# Fitting a helical minibinder around a glutamine loop on LpoB

A glutamine sits in a loop of LpoB, just after an asparagine and a glycine, offering both its side chain and its backbone for hydrogen bonds. Together with a nearby proline-rich stretch at the start of the chain, this loop formed the site for an 89-residue minibinder. LpoB is a penicillin-binding protein activator from Enterobacterales.

The target sequence: MPPLPKMRVFNWAASIEPLVDNMLNVNNVVAGSVLLLDSVKNSTNGQLQSAKATEALHQKLASNKKFVLISANQLAAAKKKLGLSENDSLGSRTKAIGLARSAGAQYVLYSDIKGNVKAPTIDIQLMLVETGEILWSGEGVIGH

The starting binder: SKKKFKKLLEYIGVFFDDLRDEKPQKKSKKELTSAFNKFRKFYEKSPVSKKDIKEMRRILKDIKKEFKKKMSKKQLATLEYFIKKLEKQ

Folding the sequences together gives this model.
Amino acid sequence: MPPLPKMRVFNWAASIEPLVDNMLNVNNVVAGSVLLLDSVKNSTNGQLQSAKATEALHQKLASNKKFVLISANQLAAAKKKLGLSENDSLGSRTKAIGLARSAGAQYVLYSDIKGNVKAPTIDIQLMLVETGEILWSGEGVIGH
Amino acid sequence: SKKKFKKLLEYIGVFFDDLRDEKPQKKSKKELTSAFNKFRKFYEKSPVSKKDIKEMRRILKDIKKEFKKKMSKKQLATLEYFIKKLEKQ
């Protein structure tokens, strides 16, 4: 077996935690509201493990209890109901809102990792499902 | 398994990153970026069909043909390993 490429390692939890803390201080959200956590997107120029970013967001949100998170089973059911395609000609935010509405969520957390894969940033947006309005947004550097 | 398959695709993605970073020529970087962007479209696909696997293998084979003289023996062996692993999916 030839040598496999080395994955880039990032401090996902440490980088994400302060952004989520700021988001949880949003004053116009009723505690106990239903939130869909959308999978973190990778818009960088290279390969990284965005699923680890999603996991870090999930752990921080679940521990805080301000939101009730849509479960993995509920998310899978909503995707099946919508017949979602991986080949999306519409904006990812529009798809996230539709998915959140189908799942019965009041809010969706939409996140995208951007820039150069060697020094990426993450954008996190809290959106109101009813209107598509961005209620809070934040940006941070993903550290090593 | 689906977990092992996704891991394979991630390794292939990093391979594209490493090869692109080595090439100083704008033309080579553009070709590798284009191939990576075509390949990454399969990362979120579910289910992945036999036709999809054939397309992924075609992308890698095209890169092999284009860059054969511009890769180290280790890089060429790694690329051939990926093509073979995709055939077994």
């Amino acid at each position: 077996m030839p040598p496999l490429p080395k994955m880039r390692v990032f401090n996902w939890a440490a980088s994400i935690e302060p952004l989520v803390d700021n988001m949880l201080n949003v004053n116009n959200v009723v505690a106990g509201s239903v939130l869909l956590l959308d999978s973190v997107k990778n818009s960088t120029n290279g390969q990284l493990q965005s699923a680890k970013a999603t996991e870090a967001l999930h752990q921080k949100l679940a521990s805080n209890k301000k939101f009730v998170l849509i479960s993995a089973n509920q998310l899978a059911a909503a995707k099946k109901k919508l017949g979602l395609s991986e080949n999306d000609s519409l904006g990812s935010r529009t798809k996230a809102i539709g998915l959140a509405r189908s799942a019965g969520a009041q809010y969706v957390l939409y996140s995208d990792i951007k820039g150069n894969v060697k020094a990426p940033t993450i954008d996190i947006q809290l959106m109101l499902v009813e209107t598509g309005e961005i209620l809070w947004s934040g940006e941070g550097v993903i550290g090593h | 398994s689906k977990k092992k398959f996704k891991k394979l695709l991630e390794y292939i993605g990093v391979f594209f990153d490493d090869l692109r970073d080595e090439k100083p020529q704008k033309k080579s970087k553009k070709e590798l970026t284009s191939a990576f962007n075509k390949f990454r479209k399969f990362y979120e696909k579910s289910p992945v069909s036999k036709k999809d696997i054939k397309e992924m293998r075609r992308i890698l084979k095209d890169i092999k043909k284009e860059f054969k003289k511009k890769m180290s023996k280790k890089q060429l062996a790694t690329l051939e390993y990926f093509i073979k692993k995709l055939e077994k999916q």

All structures here were computed, and every effect on binding comes from a calculation rather than a laboratory measurement.

In the starting model, the binder's helices 1 and 2 met the target loop around Gln47, while helices 1 and 4 lay against the target's Met1 to Met7. Each step made several replacements together in the best design so far.

## The proline-rich stretch and the edge of the loop

Step 1 changed the binder's phenylalanine 15 to leucine, arginine 20 to tyrosine, tyrosine 81 to tryptophan and phenylalanine 82 to tyrosine. The variant was predicted to bind far worse. The three original aromatic rings had covered the target's Met1, Pro2, Leu4 and Pro5, and the arginine had hydrogen-bonded to the backbone of target Asn45. Reshaping so much of a nonpolar surface may have spoiled the fit, but the variant could not be placed reliably.

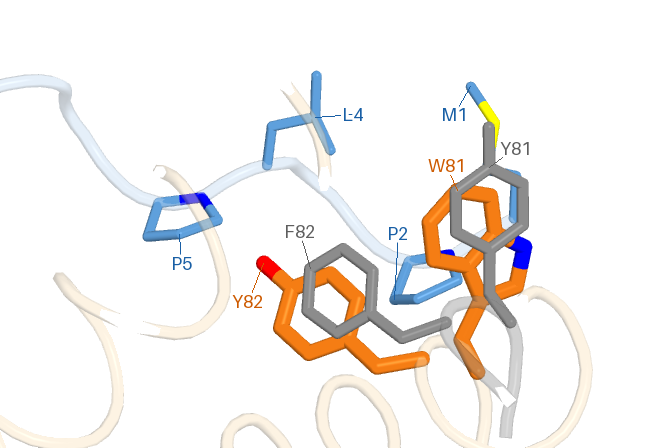
Tyrosine 81 to tryptophan and phenylalanine 82 to tyrosine, with old side chains in gray, new ones in orange and target Met1, Pro2, Leu4 and Pro5 in blue. Throughout, dashed lines are the polar contacts of just the one model drawn; the text counts only contacts that most of the models share.

Step 2 took aspartate 21 to glutamate, arginine 40 to lysine, tyrosine 43 to glutamine and lysine 45 to arginine. This design ranked higher, and all four were carried forward. Where the tyrosine had only grazed target Gln47, binder Gln43 hydrogen-bonded to it, a plausible source of the gain, since two amides can pair well. Binder Lys40 kept a backbone bond to target Asn42 but lost the one to Thr44. The binder's Glu21 preserved salt bridges to target Arg8 and Lys118, and its Arg45 remained at the fringe of target Glu86.

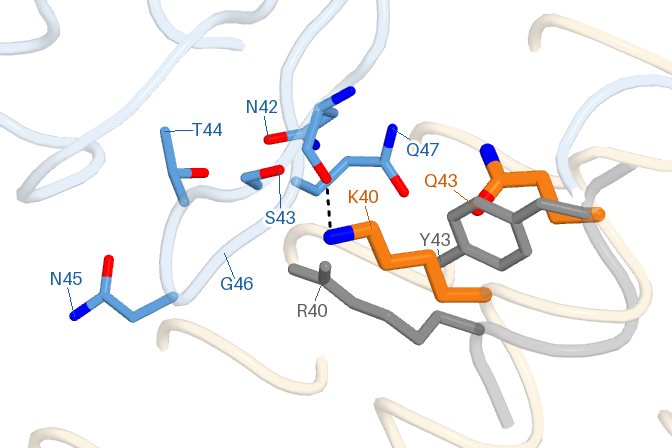
Arginine 40 to lysine and tyrosine 43 to glutamine beside the target loop from Asn42 to Gln47.

In step 3, glutamate 10 to aspartate, glutamate 21 to methionine, lysine 40 to tyrosine and glutamate 44 to aspartate were predicted to weaken binding greatly. Binder Glu10 had reached across target Met7 and Gln47 to hydrogen-bond with Gln49, and aspartate is a carbon shorter. Methionine cannot form salt bridges, and tyrosine lacks lysine's flexible, charged tip. With no dependable model of the complex, these remained possible explanations only.

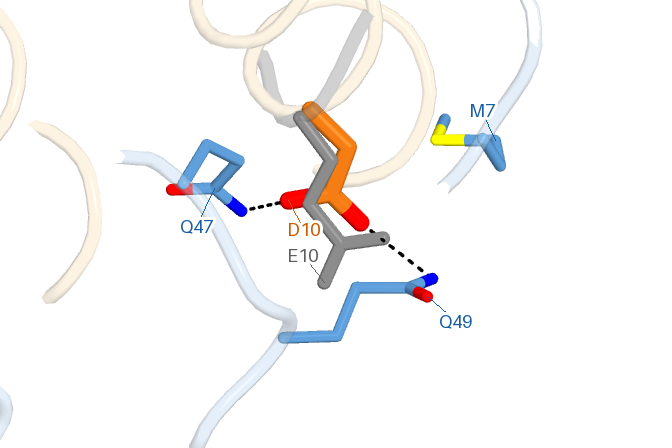
Glutamate 10 to aspartate near target Met7, Gln47 and Gln49.

## The face of the glutamine loop

Step 4 combined lysine 6 to phenylalanine, glycine 13 to lysine, arginine 20 to asparagine and phenylalanine 36 to glutamine. It ranked far lower. Binder Phe36 had rested on target Gly46 and Gln47, and because glycine has no side chain, a flat ring can lie close to the backbone there. Glutamine removed that ring, while the lysine at binder position 13 added bulk near target Gln47. The modelling settled on no clear arrangement.

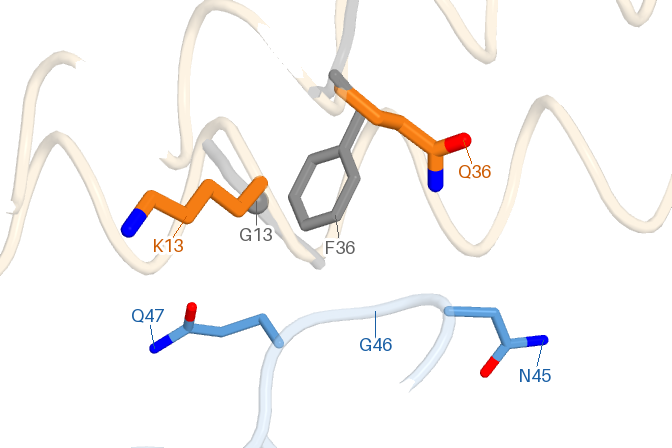
Phenylalanine 36 to glutamine and glycine 13 to lysine beside target Asn45, Gly46 and Gln47.

The replacements in step 5 were glutamate 10 to glutamine, aspartate 17 to glutamine, phenylalanine 36 to tyrosine and serine 46 to lysine. Predicted binding fell sharply. Binder Tyr36 gained hydrogen bonds to target Gln47 and the Gly46 backbone. However, binder Gln10 lost the bond to target Gln49, Gln17 lost the bond to the target's Gln47 backbone, and Lys46 drew away from target Glu86. The neutral amides seemed to be poor substitutes for carboxylates, which are stronger hydrogen-bond acceptors.

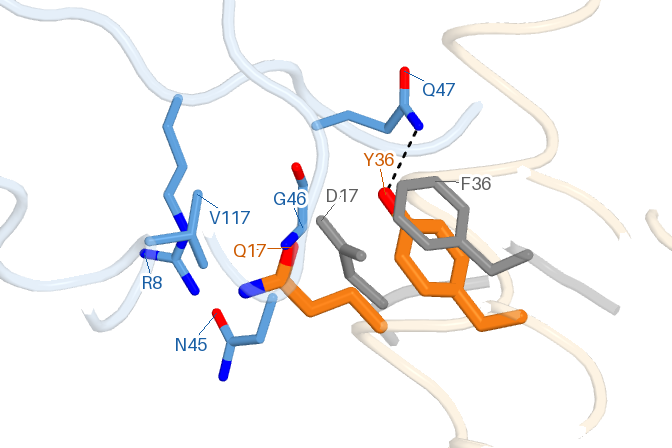
Aspartate 17 to glutamine and phenylalanine 36 to tyrosine, with target Arg8, Asn45, Gly46 and Gln47.

## Where helix 1 bridges the two patches

Step 6 paired glutamate 10 to alanine with phenylalanine 15 to leucine, phenylalanine 36 to leucine and phenylalanine 82 to leucine. The result was expected to bind much worse. Leucine stays nonpolar but lacks the broad face that the rings had presented to target Leu4, Pro5 and Gly46, and alanine cannot bond to target Gln49. Both patches probably suffered, although no trustworthy complex emerged.

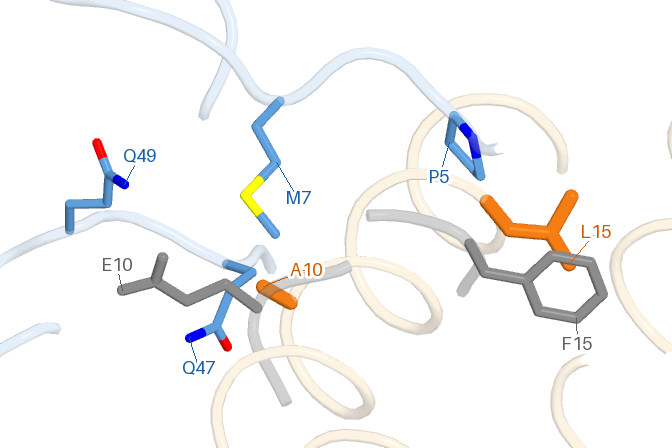
Glutamate 10 to alanine and phenylalanine 15 to leucine near target Pro5, Met7, Gln47 and Gln49.

With glutamate 10 to leucine, valine 14 to leucine, phenylalanine 15 to valine and alanine 77 to methionine, step 7 ranked lower. Binder Leu10 still touched target Met7 and Gln47 but gave up Gln49, and Leu14 extended to target Met7. Binder Val15 hardly reached target Pro5, Met77 stayed marginal, and Tyr81 slipped off target Leu4. New contacts elsewhere, including a salt bridge from binder Asp17 to target Arg8, apparently did not cover the losses.

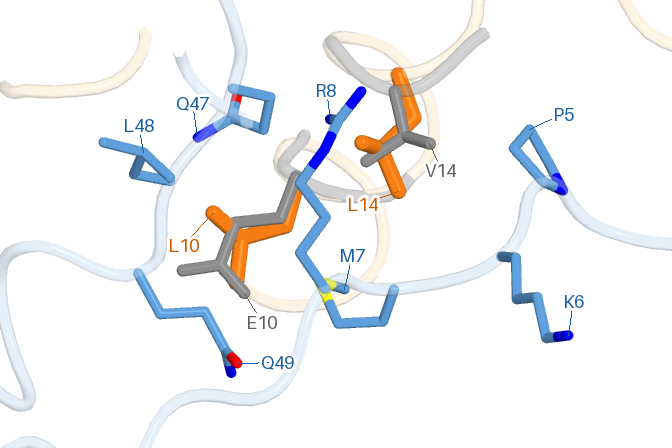
Valine 14 to leucine and glutamate 10 to leucine among target Pro5, Met7, Gln47 and Gln49.

Step 8 introduced valine 14 to threonine, phenylalanine 36 to tyrosine, glutamate 44 to lysine and arginine 45 to histidine, and was predicted to bind far worse. Threonine resembles valine in shape but is more polar, and it kept target Pro5 while losing Gln47. Binder Tyr36 hydrogen-bonded to target Gln47 but no longer lay against the loop, suggesting that the bond was a poor trade for close packing. Binder positions 44 and 45 lost touch with the target, and Lys40 lost its backbone bond.

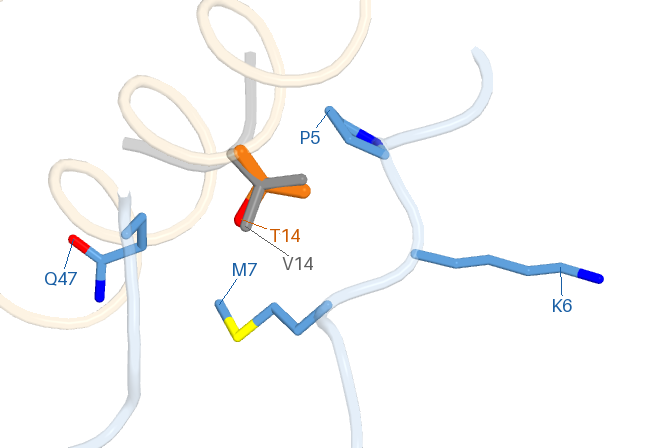
Valine 14 to threonine beside target Pro5, Met7 and Gln47.

## The loop backbone and its neighbours

Step 9 changed lysine 7 to glutamate, aspartate 17 to serine, serine 46 to glycine and lysine 61 to arginine. It ranked below the best design so far. Serine at binder position 17 appeared too short to hold the target's Gln47 backbone and only skimmed Asn45 and Gly46. Binder Glu7 and Gly46 made no lasting contact, position 61 stayed clear of the target, and Glu21 lost its salt bridge to target Lys118.

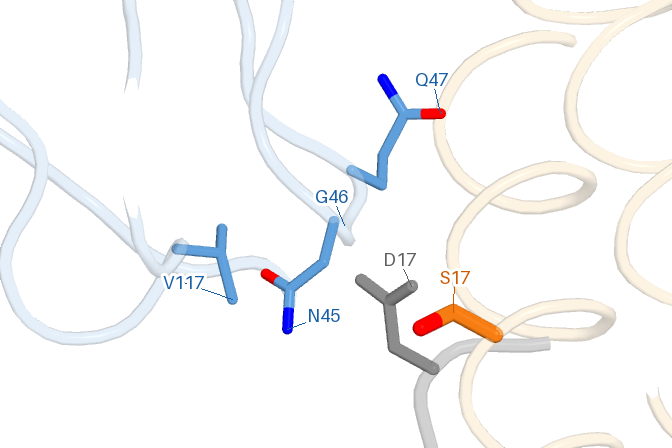
Aspartate 17 to serine next to target Asn45, Gly46 and Gln47.

Leucine 9 to isoleucine, phenylalanine 15 to valine, phenylalanine 36 to leucine and glutamate 44 to aspartate made up step 10, which was predicted to weaken binding severely. Binder Val15 still met target Pro5, and positions 9 and 44 remained peripheral. Binder Leu36, however, touched target Gly46 without Gln47. Binder Asp17 also let go of the loop, and Lys40 moved its bond from target Asn42 to Gly46, hinting that the ring had helped position its polar neighbours.

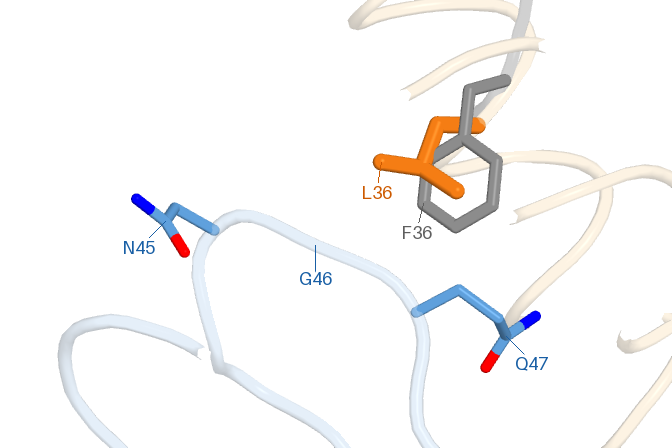
Phenylalanine 36 to leucine against target Asn45, Gly46 and Gln47.

In step 11 came valine 14 to phenylalanine, arginine 20 to valine, arginine 58 to lysine and alanine 77 to glutamate. The design was predicted to bind worse. Binder Phe14 spread over target Pro5, Met7, Arg8, Gln47 and Gln49, but binder Glu10 lost its packing with Met7 and Gln47, perhaps crowded out by the ring. Binder Val20 could not replace arginine's bond to target Asn45, and contacts at positions 58 and 77 were unchanged.

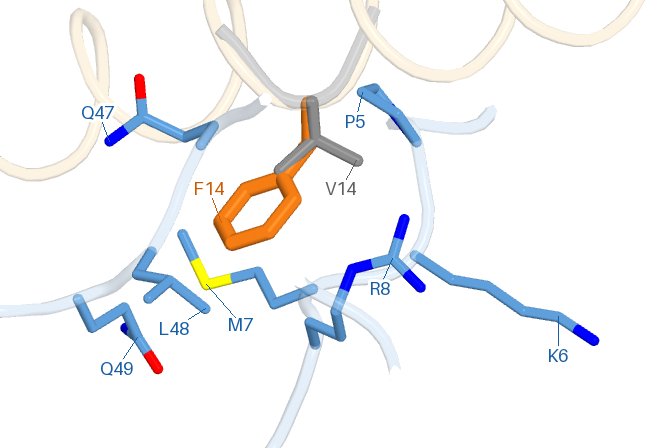
Valine 14 to phenylalanine among target Pro5, Met7, Arg8, Gln47 and Gln49.

## The nonpolar patch and the charged rim

Step 12 tried leucine 9 to valine, phenylalanine 15 to leucine, serine 46 to alanine and phenylalanine 82 to isoleucine, and ranked much lower. Both phenylalanines had leaned on target Pro5, and aromatic faces pair well with proline rings. Smaller, branched side chains may have left that spot poorly covered, though the variant's position on the target was too uncertain to tell.

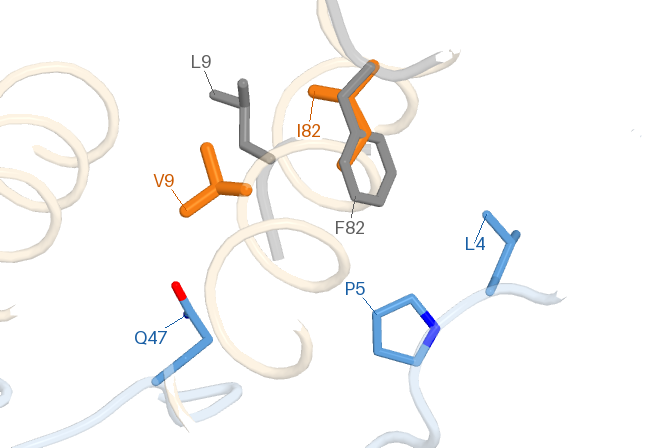
Phenylalanine 82 to isoleucine and leucine 9 to valine, laid onto the earlier design's pose beside target Leu4, Pro5 and Gln47.

Step 13 took glutamate 21 to aspartate, serine 46 to glutamate, lysine 61 to leucine and lysine 65 to arginine. Together they were predicted to strengthen binding, and this became the best design so far. Binder Asp21 gave up the salt bridges to target Arg8 and Lys118, while Glu46 left target Glu86 and just brushed Lys79, an opposite charge. Binder Leu61 and Arg65, in helix 3, made no persistent target contact. The contacts did not explain the gain.

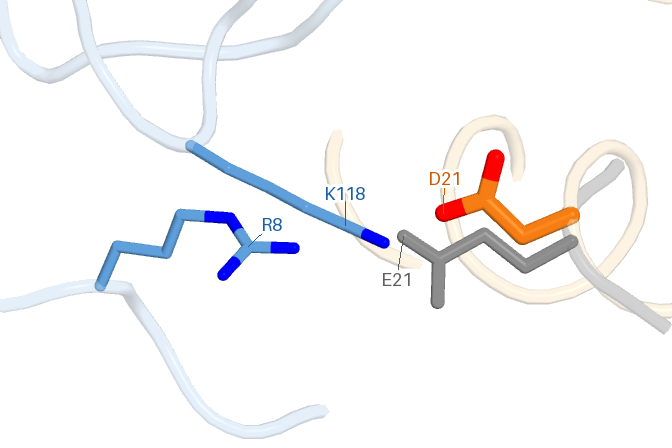
Glutamate 21 to aspartate near target Arg8 and Lys118.

## Helices 1 and 4 along the site

Step 14 brought leucine 9 to aspartate, tyrosine 11 to glutamine, aspartate 17 to glutamine and phenylalanine 36 to arginine. The variant ranked far lower. Binder Tyr11 had covered target Leu4, Pro5 and Met7, while Asp17 and Phe36 had held the glutamine loop. Flexible polar side chains probably suited neither ring's nonpolar role, but there was no reliable structure to inspect.

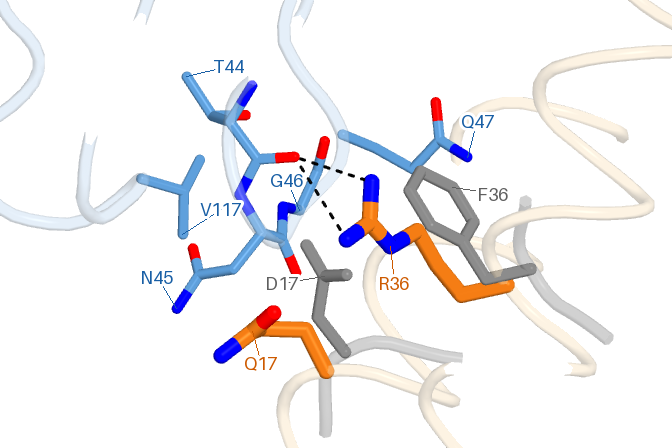
Aspartate 17 to glutamine and phenylalanine 36 to arginine beside target Thr44, Asn45, Gly46 and Gln47.

For step 15, glutamate 10 to leucine joined alanine 77 to tyrosine, tyrosine 81 to tryptophan and phenylalanine 82 to valine. Binding was predicted to be much weaker. Binder Tyr77 gained contact with target Pro2, but Trp81 lost target Leu4 and Val82 fell away from the target altogether. Binder Leu10 again lacked the bond to target Gln49. Extra bulk near the tip of the target chain seemed not to make up for these losses.

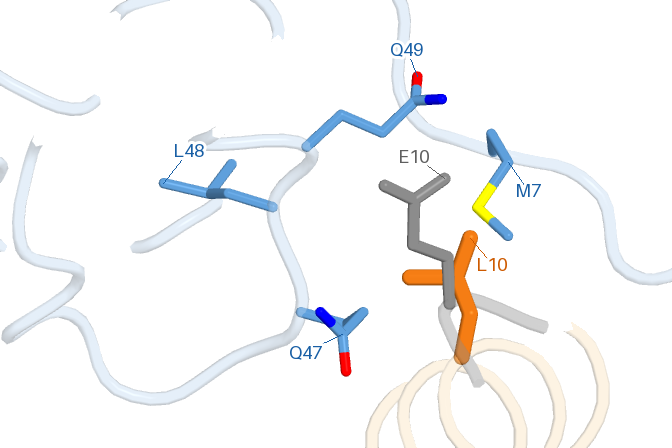
Glutamate 10 to leucine near target Met7, Gln47 and Gln49.

Step 16 changed glutamate 10 to aspartate, glutamate 44 to asparagine, arginine 45 to lysine and phenylalanine 82 to histidine, and it ranked far lower. Binder Asp10 hydrogen-bonded to target Gln47 and Gln49, though with less packing, while Asn44 bonded to target Ser50 and Lys45 touched target Ser85 and Glu86. Yet the smaller, more polar His82 left target Leu4 and Pro5, and binder Tyr81 also lost Leu4. The missing nonpolar cover likely outweighed the new bonds.

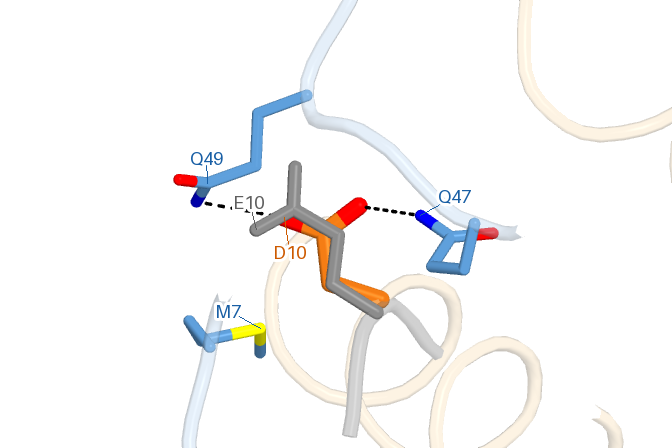
Glutamate 10 to aspartate with target Met7, Gln47 and Gln49.

Step 17 combined glutamate 10 to serine, tyrosine 11 to tryptophan, glutamate 46 to asparagine and phenylalanine 82 to tryptophan. This design was predicted to bind far worse. Serine was probably too short for target Gln49, and the two tryptophans may have crowded target Leu4 and Pro5, which both original rings had shared. The complex could not be modelled with confidence.

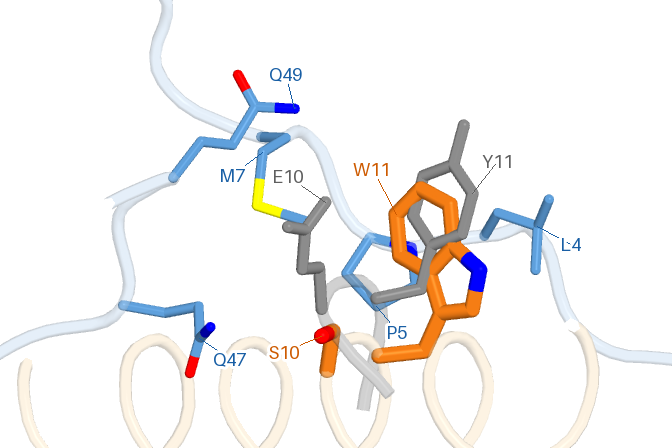
Tyrosine 11 to tryptophan and glutamate 10 to serine near target Leu4, Pro5, Met7, Gln47 and Gln49.

## What this site asks of a binder

The best design overall came from step 13 and ranked far above the start, with a confidently predicted interface. It differed from the start at Lys40, Gln43, Arg45, Glu46, Leu61 and Arg65, position 21 having returned to aspartate.

The final binder: SKKKFKKLLEYIGVFFDDLRDEKPQKKSKKELTSAFNKFKKFQEREPVSKKDIKEMRRILLDIKREFKKKMSKKQLATLEYFIKKLEKQ

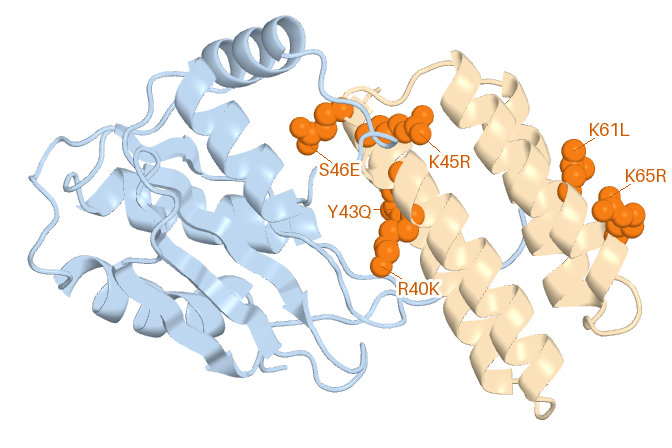
The final complex, with the target in pale blue, the binder in pale orange and side chains that differ from the start as orange spheres.

Because replacements always came in groups, the preferences at single positions are inferences. Over the target's proline-rich stretch, the predictions favor the binder's aromatic Tyr11, Tyr81 and Phe82, with compact Val14 between the patches and Thr78 bonding to the backbone of target Pro3. Phe15 also seems worth keeping, although it was not among the final contacts.

At the glutamine loop, they favor a plain phenyl ring at binder position 36, surrounded by hydrogen-bonding partners: Glu10 for target Gln49, Asp17 for the Gln47 backbone, Gln43 for its side chain, and Arg20 and Lys40 for the backbone of target Asn45 and Asn42. The rim looks more forgiving, since the best design did without salt bridges at binder position 21.

The predictions argue against shrinking, enlarging or adding polarity to the rings at binder positions 36 and 82, against altering the carboxylates at 10 and 17, and against gaining new contacts at the cost of those already covering target Leu4, Pro5 and Gln47.